Q: The target is LYR motif-containing protein 2: MAASRLPPTALTLKQFLRRQQVLQLYRKILQAIRRVPNEADRHYLRDWAREEFKRNKNATHEDAIMMMITQGNLQLQELERTLNLAQT

The starting minibinder is: MSIFAKIFAKILTKEEGEELADALWEILEEGWKEVKEYLKEALELVEEGKMSEEDVDKFIKSYMKAEDIIIDLIKGALEAIKYMEEKEEEQ

A: All structures and outcomes here are computed rather than measured, with each effect judged at a predicted binding interface.

Q: With the starting binder as the reference, does W25D favour binding or disfavour it?

A: Disfavours it, by prediction. W25, on the binder's second helix, rests against the target's L23, Y26 and R27. With aspartate there, no reliable binding arrangement emerges, plausibly because a small charged group cannot cover the surface that the ring does.

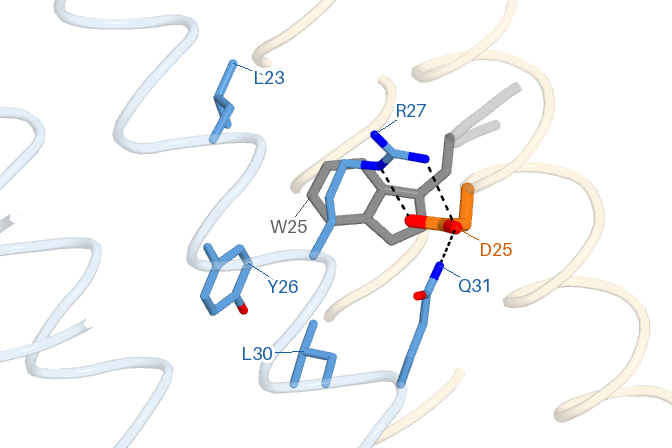
W25D beside target L23, Y26, R27, L30 and Q31, with the old side chain gray, the new one orange and target residues blue. Throughout, dashed lines are the polar contacts of just the one model drawn; some don't hold up in repeat predictions, and the text doesn't count them.

Q: Should I expect W25E to boost binding?

A: No, expect a steep decline. Glutamate reaches further than aspartate and could in principle pair with target R27, yet the binder's placement is again uncertain. An opposite charge seems a poor substitute for tryptophan's broad, nonpolar face.

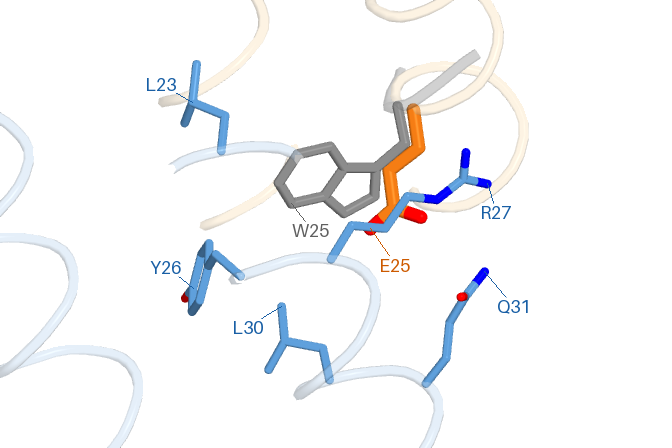
W25E overlaid on the reference pose, with target L23, Y26, R27, L30 and Q31.

Q: Does the E26Q variant show enhanced affinity over the reference?

A: No, predicted affinity is diminished. Binder E26 forms a salt bridge with target R27. Glutamine keeps roughly the same shape without the charge, and the variant has no dependable pose, which suggests that the charge matters.

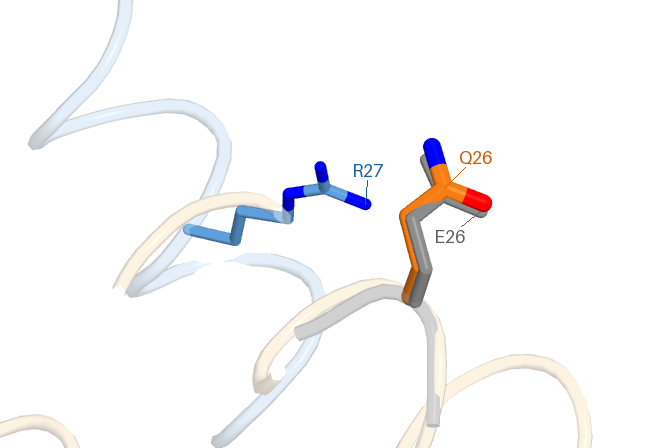
E26Q overlaid on the reference pose, with target R27.

Q: Before I put E67S on the order sheet, does it hurt binding?

A: Yes, modelled binding suffers badly. E67, on the binder's third helix, pairs with target R19. Serine is neutral and probably too short to reach that arginine, though the complex is too uncertain to show what it does instead.

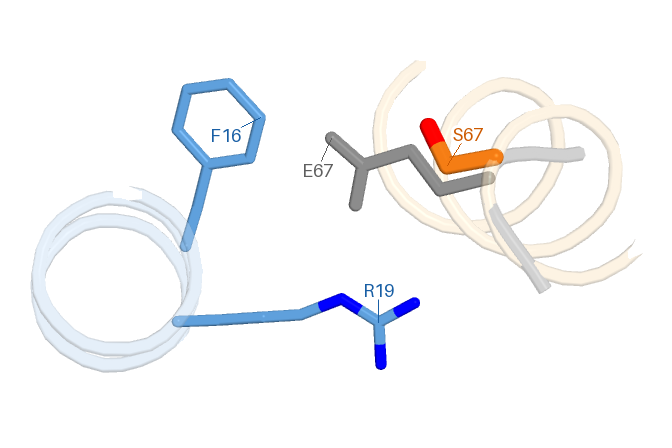
E67S overlaid on the reference pose, with target F16 and R19.

Q: Does E26K+W32Q favour binding or disfavour it?

A: Disfavours it in the prediction, leaving no clear docking arrangement. Lysine puts a positive charge where the binder had paired with target R27, while glutamine removes a ring lying against target F16, Q20, L23 and Q24. Either could hurt, and this round cannot separate them.

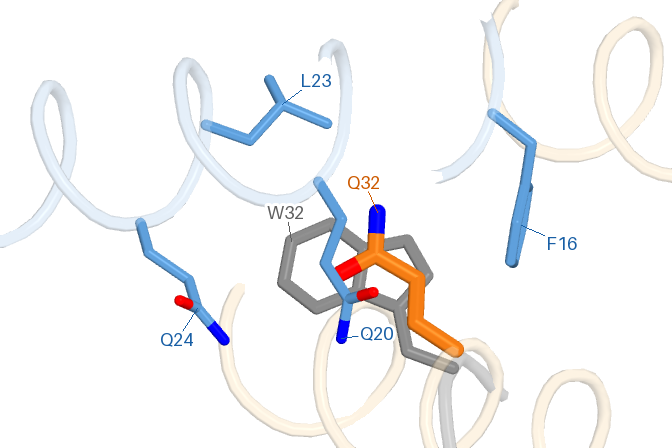
W32Q with target F16, Q20, L23 and Q24.

Q: Should I expect M64L to boost binding?

A: No, expect a large decline. Binder M64 nestles against target F16 and R19, with a backbone hydrogen bond to R19. Leucine is also hydrophobic, yet yields no trustworthy pose. Its particular shape may fit poorly, but the contacts do not settle why.

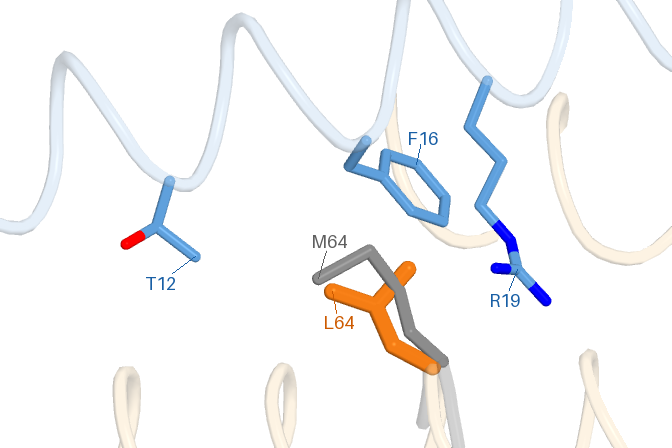
M64L overlaid on the reference pose, with target T12, F16 and R19.

Q: Does the D68Y variant show enhanced affinity over the reference?

A: No, computed affinity is greatly diminished. Binder D68 joins its neighbour E67 in pairing with target R19. Tyrosine removes the charge and adds bulk, either of which might explain why the variant cannot be placed reliably.

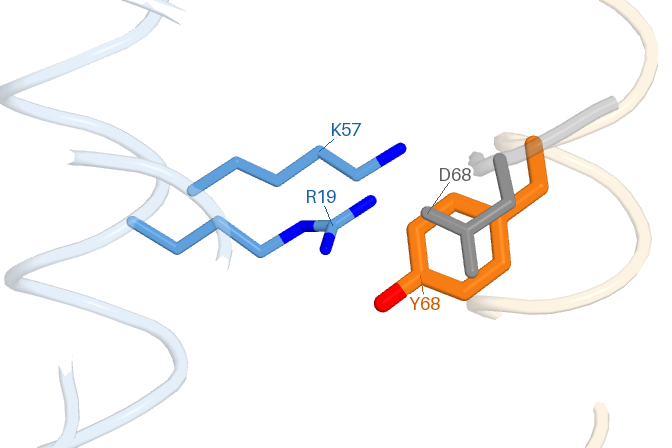
D68Y overlaid on the reference pose, with target R19 and K57.

Q: Before I order E67T+K82E, does it hurt binding?

A: Yes, predicted binding suffers, and the new contacts are uncertain. Threonine cannot keep the salt bridge to target R19. Binder K82 pairs with target D47 but also sits near target R50, so reversing its charge could trade one attraction for another. Neither replacement's share is isolated.

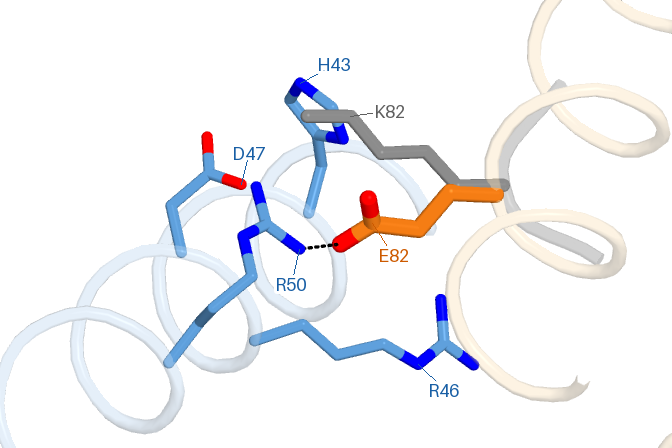
K82E with target H43, R46, D47 and R50.

Q: Does D57T favour binding or disfavour it?

A: Favours it, by prediction. On the third helix, binder D57 hydrogen-bonds to target T12. Threonine instead bonds to target T9 and leans against T12, so its hydroxyl and methyl groups seem well suited to this uncharged patch. Elsewhere, binder L78 and K82 gain packing with target L30 and H43, respectively, while binder E53 and E89 lose theirs with target T9 and E39. The D57T variant becomes the reference.

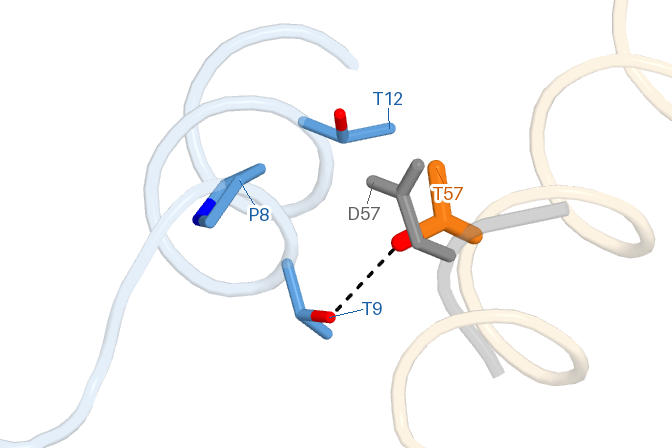
D57T with target P8, T9 and T12.

Q: Should I expect adding E29I to boost binding?

A: No, expect a sharp decline. E29, on the binder's second helix, both lies along target R27 and forms a salt bridge with it. Isoleucine could offer only packing, and no convincing pose results, so this arginine appears to need acidic partners.

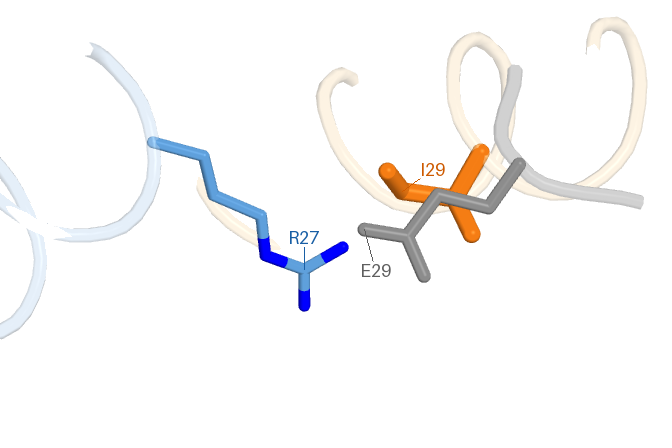
E29I with target R27.

Q: Does the I71L variant show enhanced affinity over the reference?

A: Yes, modelled affinity is enhanced. I71, on the binder's third helix, touches target L23 and F53, while leucine in this round keeps just L23. Binder E53 regains contact with target T9, and binder K75 comes near the like-charged target R50. These contacts do not readily explain the gain, though leucine may sit more comfortably. I71L joins D57T in the reference.

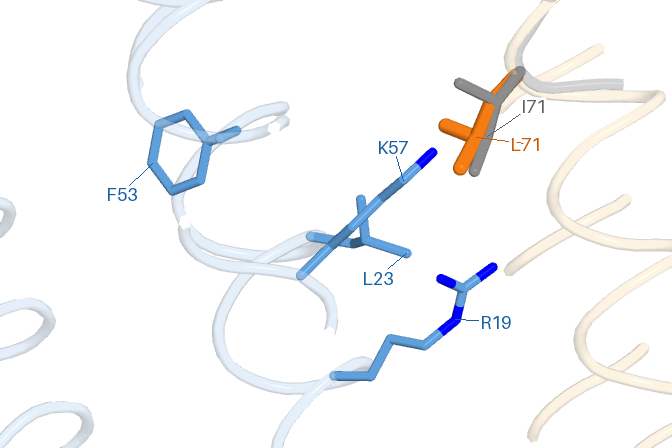
I71L with target R19, L23, F53 and K57.

Q: Before I put D68F on the order sheet, does it hurt binding?

A: Yes, binding is predicted to suffer severely. In the current reference, binder D68 bridges to target K57 as well as R19. Phenylalanine cannot form salt bridges, and like tyrosine it leaves the binder without a settled placement.

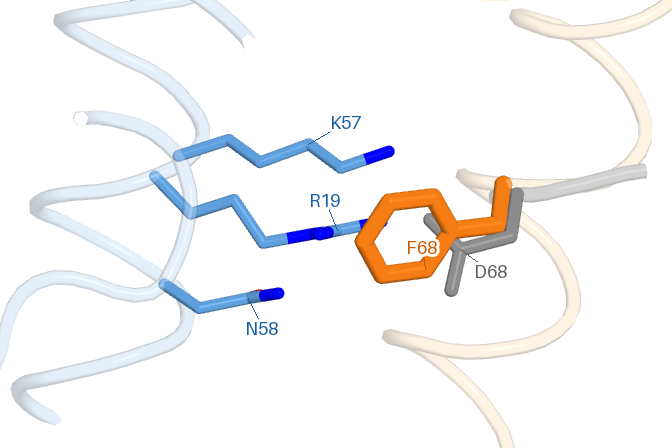
D68F overlaid on the reference pose, with target R19, K57 and N58.

Q: Does L43M+E85I favour binding or disfavour it?

A: Strongly disfavours it, as computed. Binder L43 only grazes target T9 and L13, and methionine makes no lasting contact. Binder E85, late in the third helix, forms salt bridges with target R42 and R46 and a hydrogen bond with target H43. Isoleucine retains only the packing against target E39. Losing that polar network is the likelier cause, although neither replacement is tested alone.

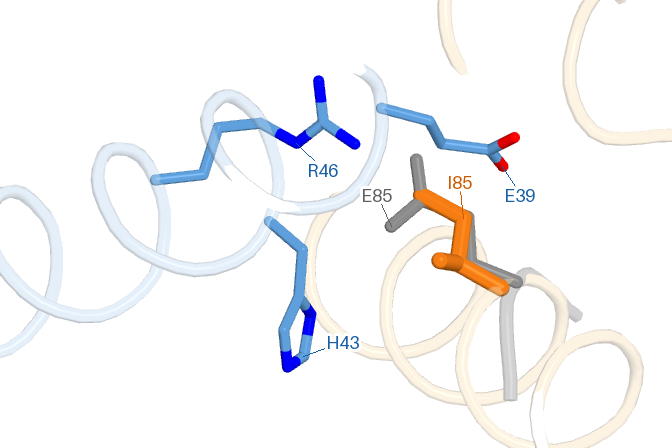
E85I with target E39, H43 and R46, the reference binder overlaid on the variant's pose.

Q: Should I expect D68G to boost binding?

A: No, expect a major decline. Glycine leaves nothing to pair with target R19 and K57, may loosen the helix, and gives no reliable pose. Since tiny and bulky replacements alike fare badly here, the missing negative charge is the simplest shared explanation.

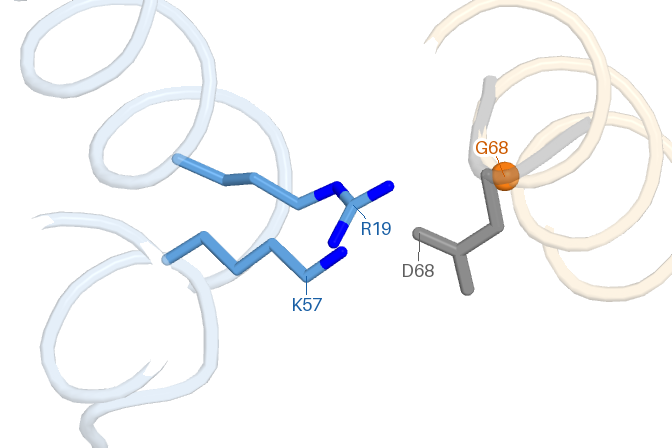
D68G overlaid on the reference pose, with target R19 and K57.

Q: Does the A21I+K75D variant show enhanced affinity over the reference?

A: Yes, predicted affinity is enhanced. Binder K75 lies against the similarly positive target R50, whereas aspartate forms salt bridges with target R50 and K54. Binder A21 has no stable contact, and isoleucine merely brushes target R34. Binder E18 and L78 also gain packing against target R34 and R50, respectively, while binder E85 and E86 lose contacts with target E39. Turning repulsion into attraction is a plausible explanation, but the replacements are not separated. Both enter the reference.

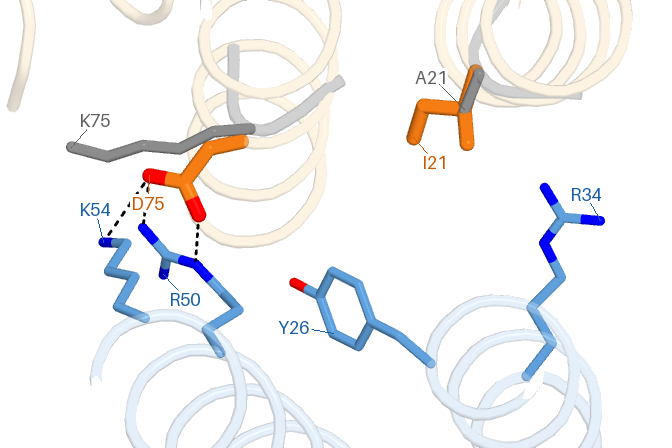
A21I+K75D with target Y26, R34, R50 and K54.

Q: Before I order E18D, does it hurt binding?

A: No, it is predicted to be essentially neutral. At this second-helix position, either acid rests against target R34 and forms a salt bridge with it, so the shorter reach seems sufficient. The reference keeps E18.

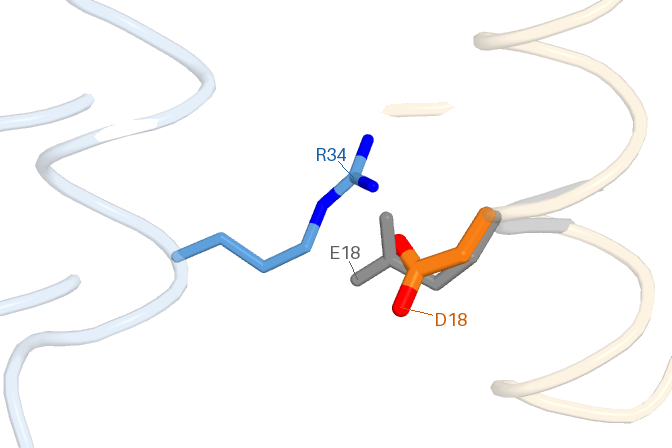
E18D with target R34.

Q: Does E89A favour binding or disfavour it?

A: Neither, the prediction suggests. E89, near the binder's end, sits close to the negative target E39, and alanine only skims that residue. Any repulsion relieved is apparently minor, so the reference is unchanged.

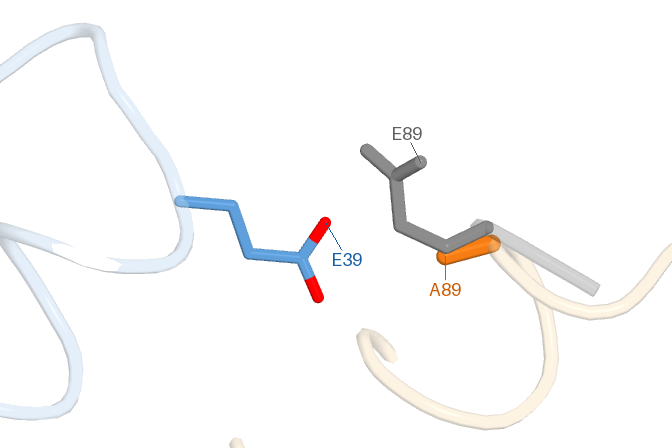
E89A with target E39.

Q: Should I expect W32Y to boost binding?

A: No, expect no real change. Binder W32 now lies against target F16, L17 and Q20, and tyrosine preserves those contacts. A smaller aromatic side chain appears adequate for this patch, and W32 stays in the reference.

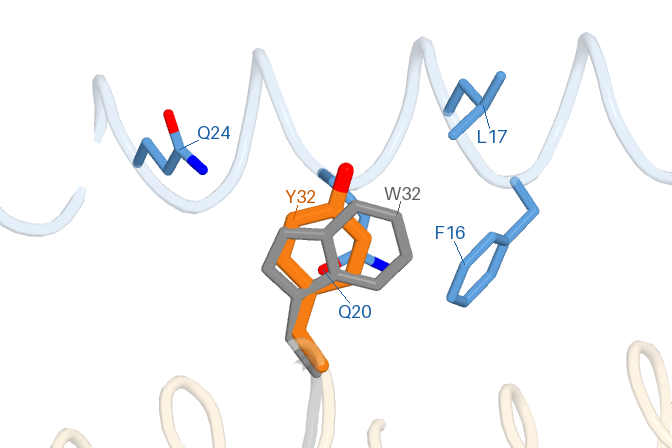
W32Y with target F16, L17, Q20 and Q24.

Q: Does the M64V+E89R variant show enhanced affinity over the reference?

A: No, computed affinity is comparable. Valine still meets target F16 and R19 but lacks the backbone hydrogen bond, and binder T57 loses its packing with target T12. Arginine settles against target E39 and forms a salt bridge. Gains and losses may cancel, or each may be small. Valine fares better than leucine did, but with a different reference and a partner replacement. Neither change is carried forward.

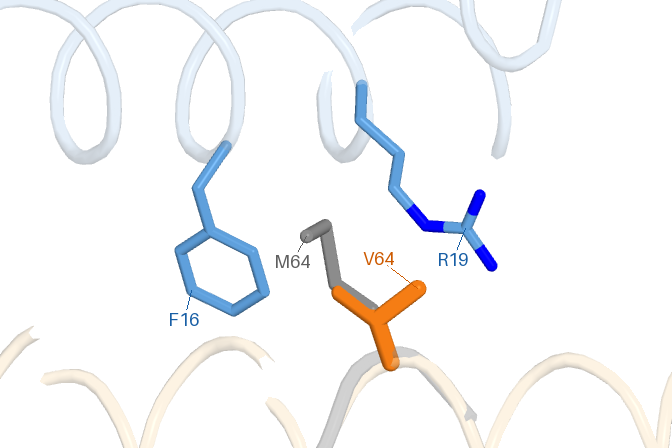
M64V with target F16 and R19.

Q: Which design comes out best overall?

A: The one carrying A21I+D57T+I71L+K75D, which has a confidently modelled interface and is predicted to bind far better than the start: MSIFAKIFAKILTKEEGEELIDALWEILEEGWKEVKEYLKEALELVEEGKMSEEDVTKFIKSYMKAEDIILDLIDGALEAIKYMEEKEEEQ

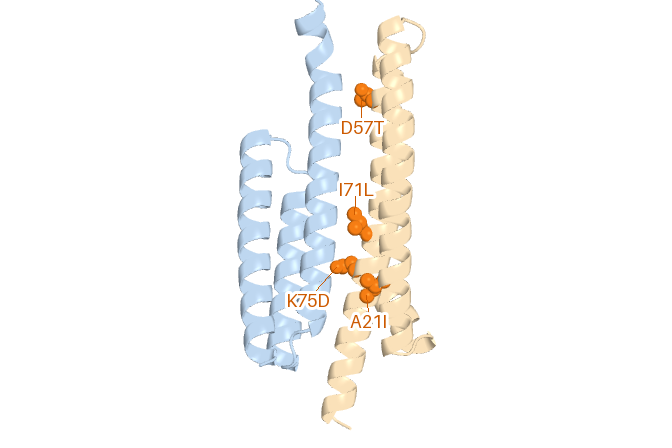
The whole final complex, with the target pale blue, the binder pale orange and the side chains changed by A21I+D57T+I71L+K75D as orange spheres.

Q: What does this target want from a binder?

A: The predictions favour acidic side chains facing its many basic residues. Binder E26 and E29 meet target R27, binder E67 and D68 meet target R19, and D68 also reaches target K57. Binder D75 pairs with target R50 and K54, and binder E85 with target R42 and R46, though the evidence for their importance comes from combined replacements. Either acid serves at binder position 18, opposite target R34.

They also favour well-fitted nonpolar packing: tryptophan at binder position 25 against target Y26 and R27, and tryptophan or tyrosine at 32 against target F16, which binder V35, L39, I60, Y63 and M64 also surround. Leucine is preferred to isoleucine at binder position 71, where it touches target L23 and F53 in the final complex, and threonine to aspartate at 57, beside target T9 and T12. Binder position 89 appears tolerant.

The predictions argue against removing the acids that face target R19 and R27, or putting an acid in place of binder W25. They also suggest caution with positive charges beside the target's arginines, and with seemingly mild hydrophobic replacements such as M64L.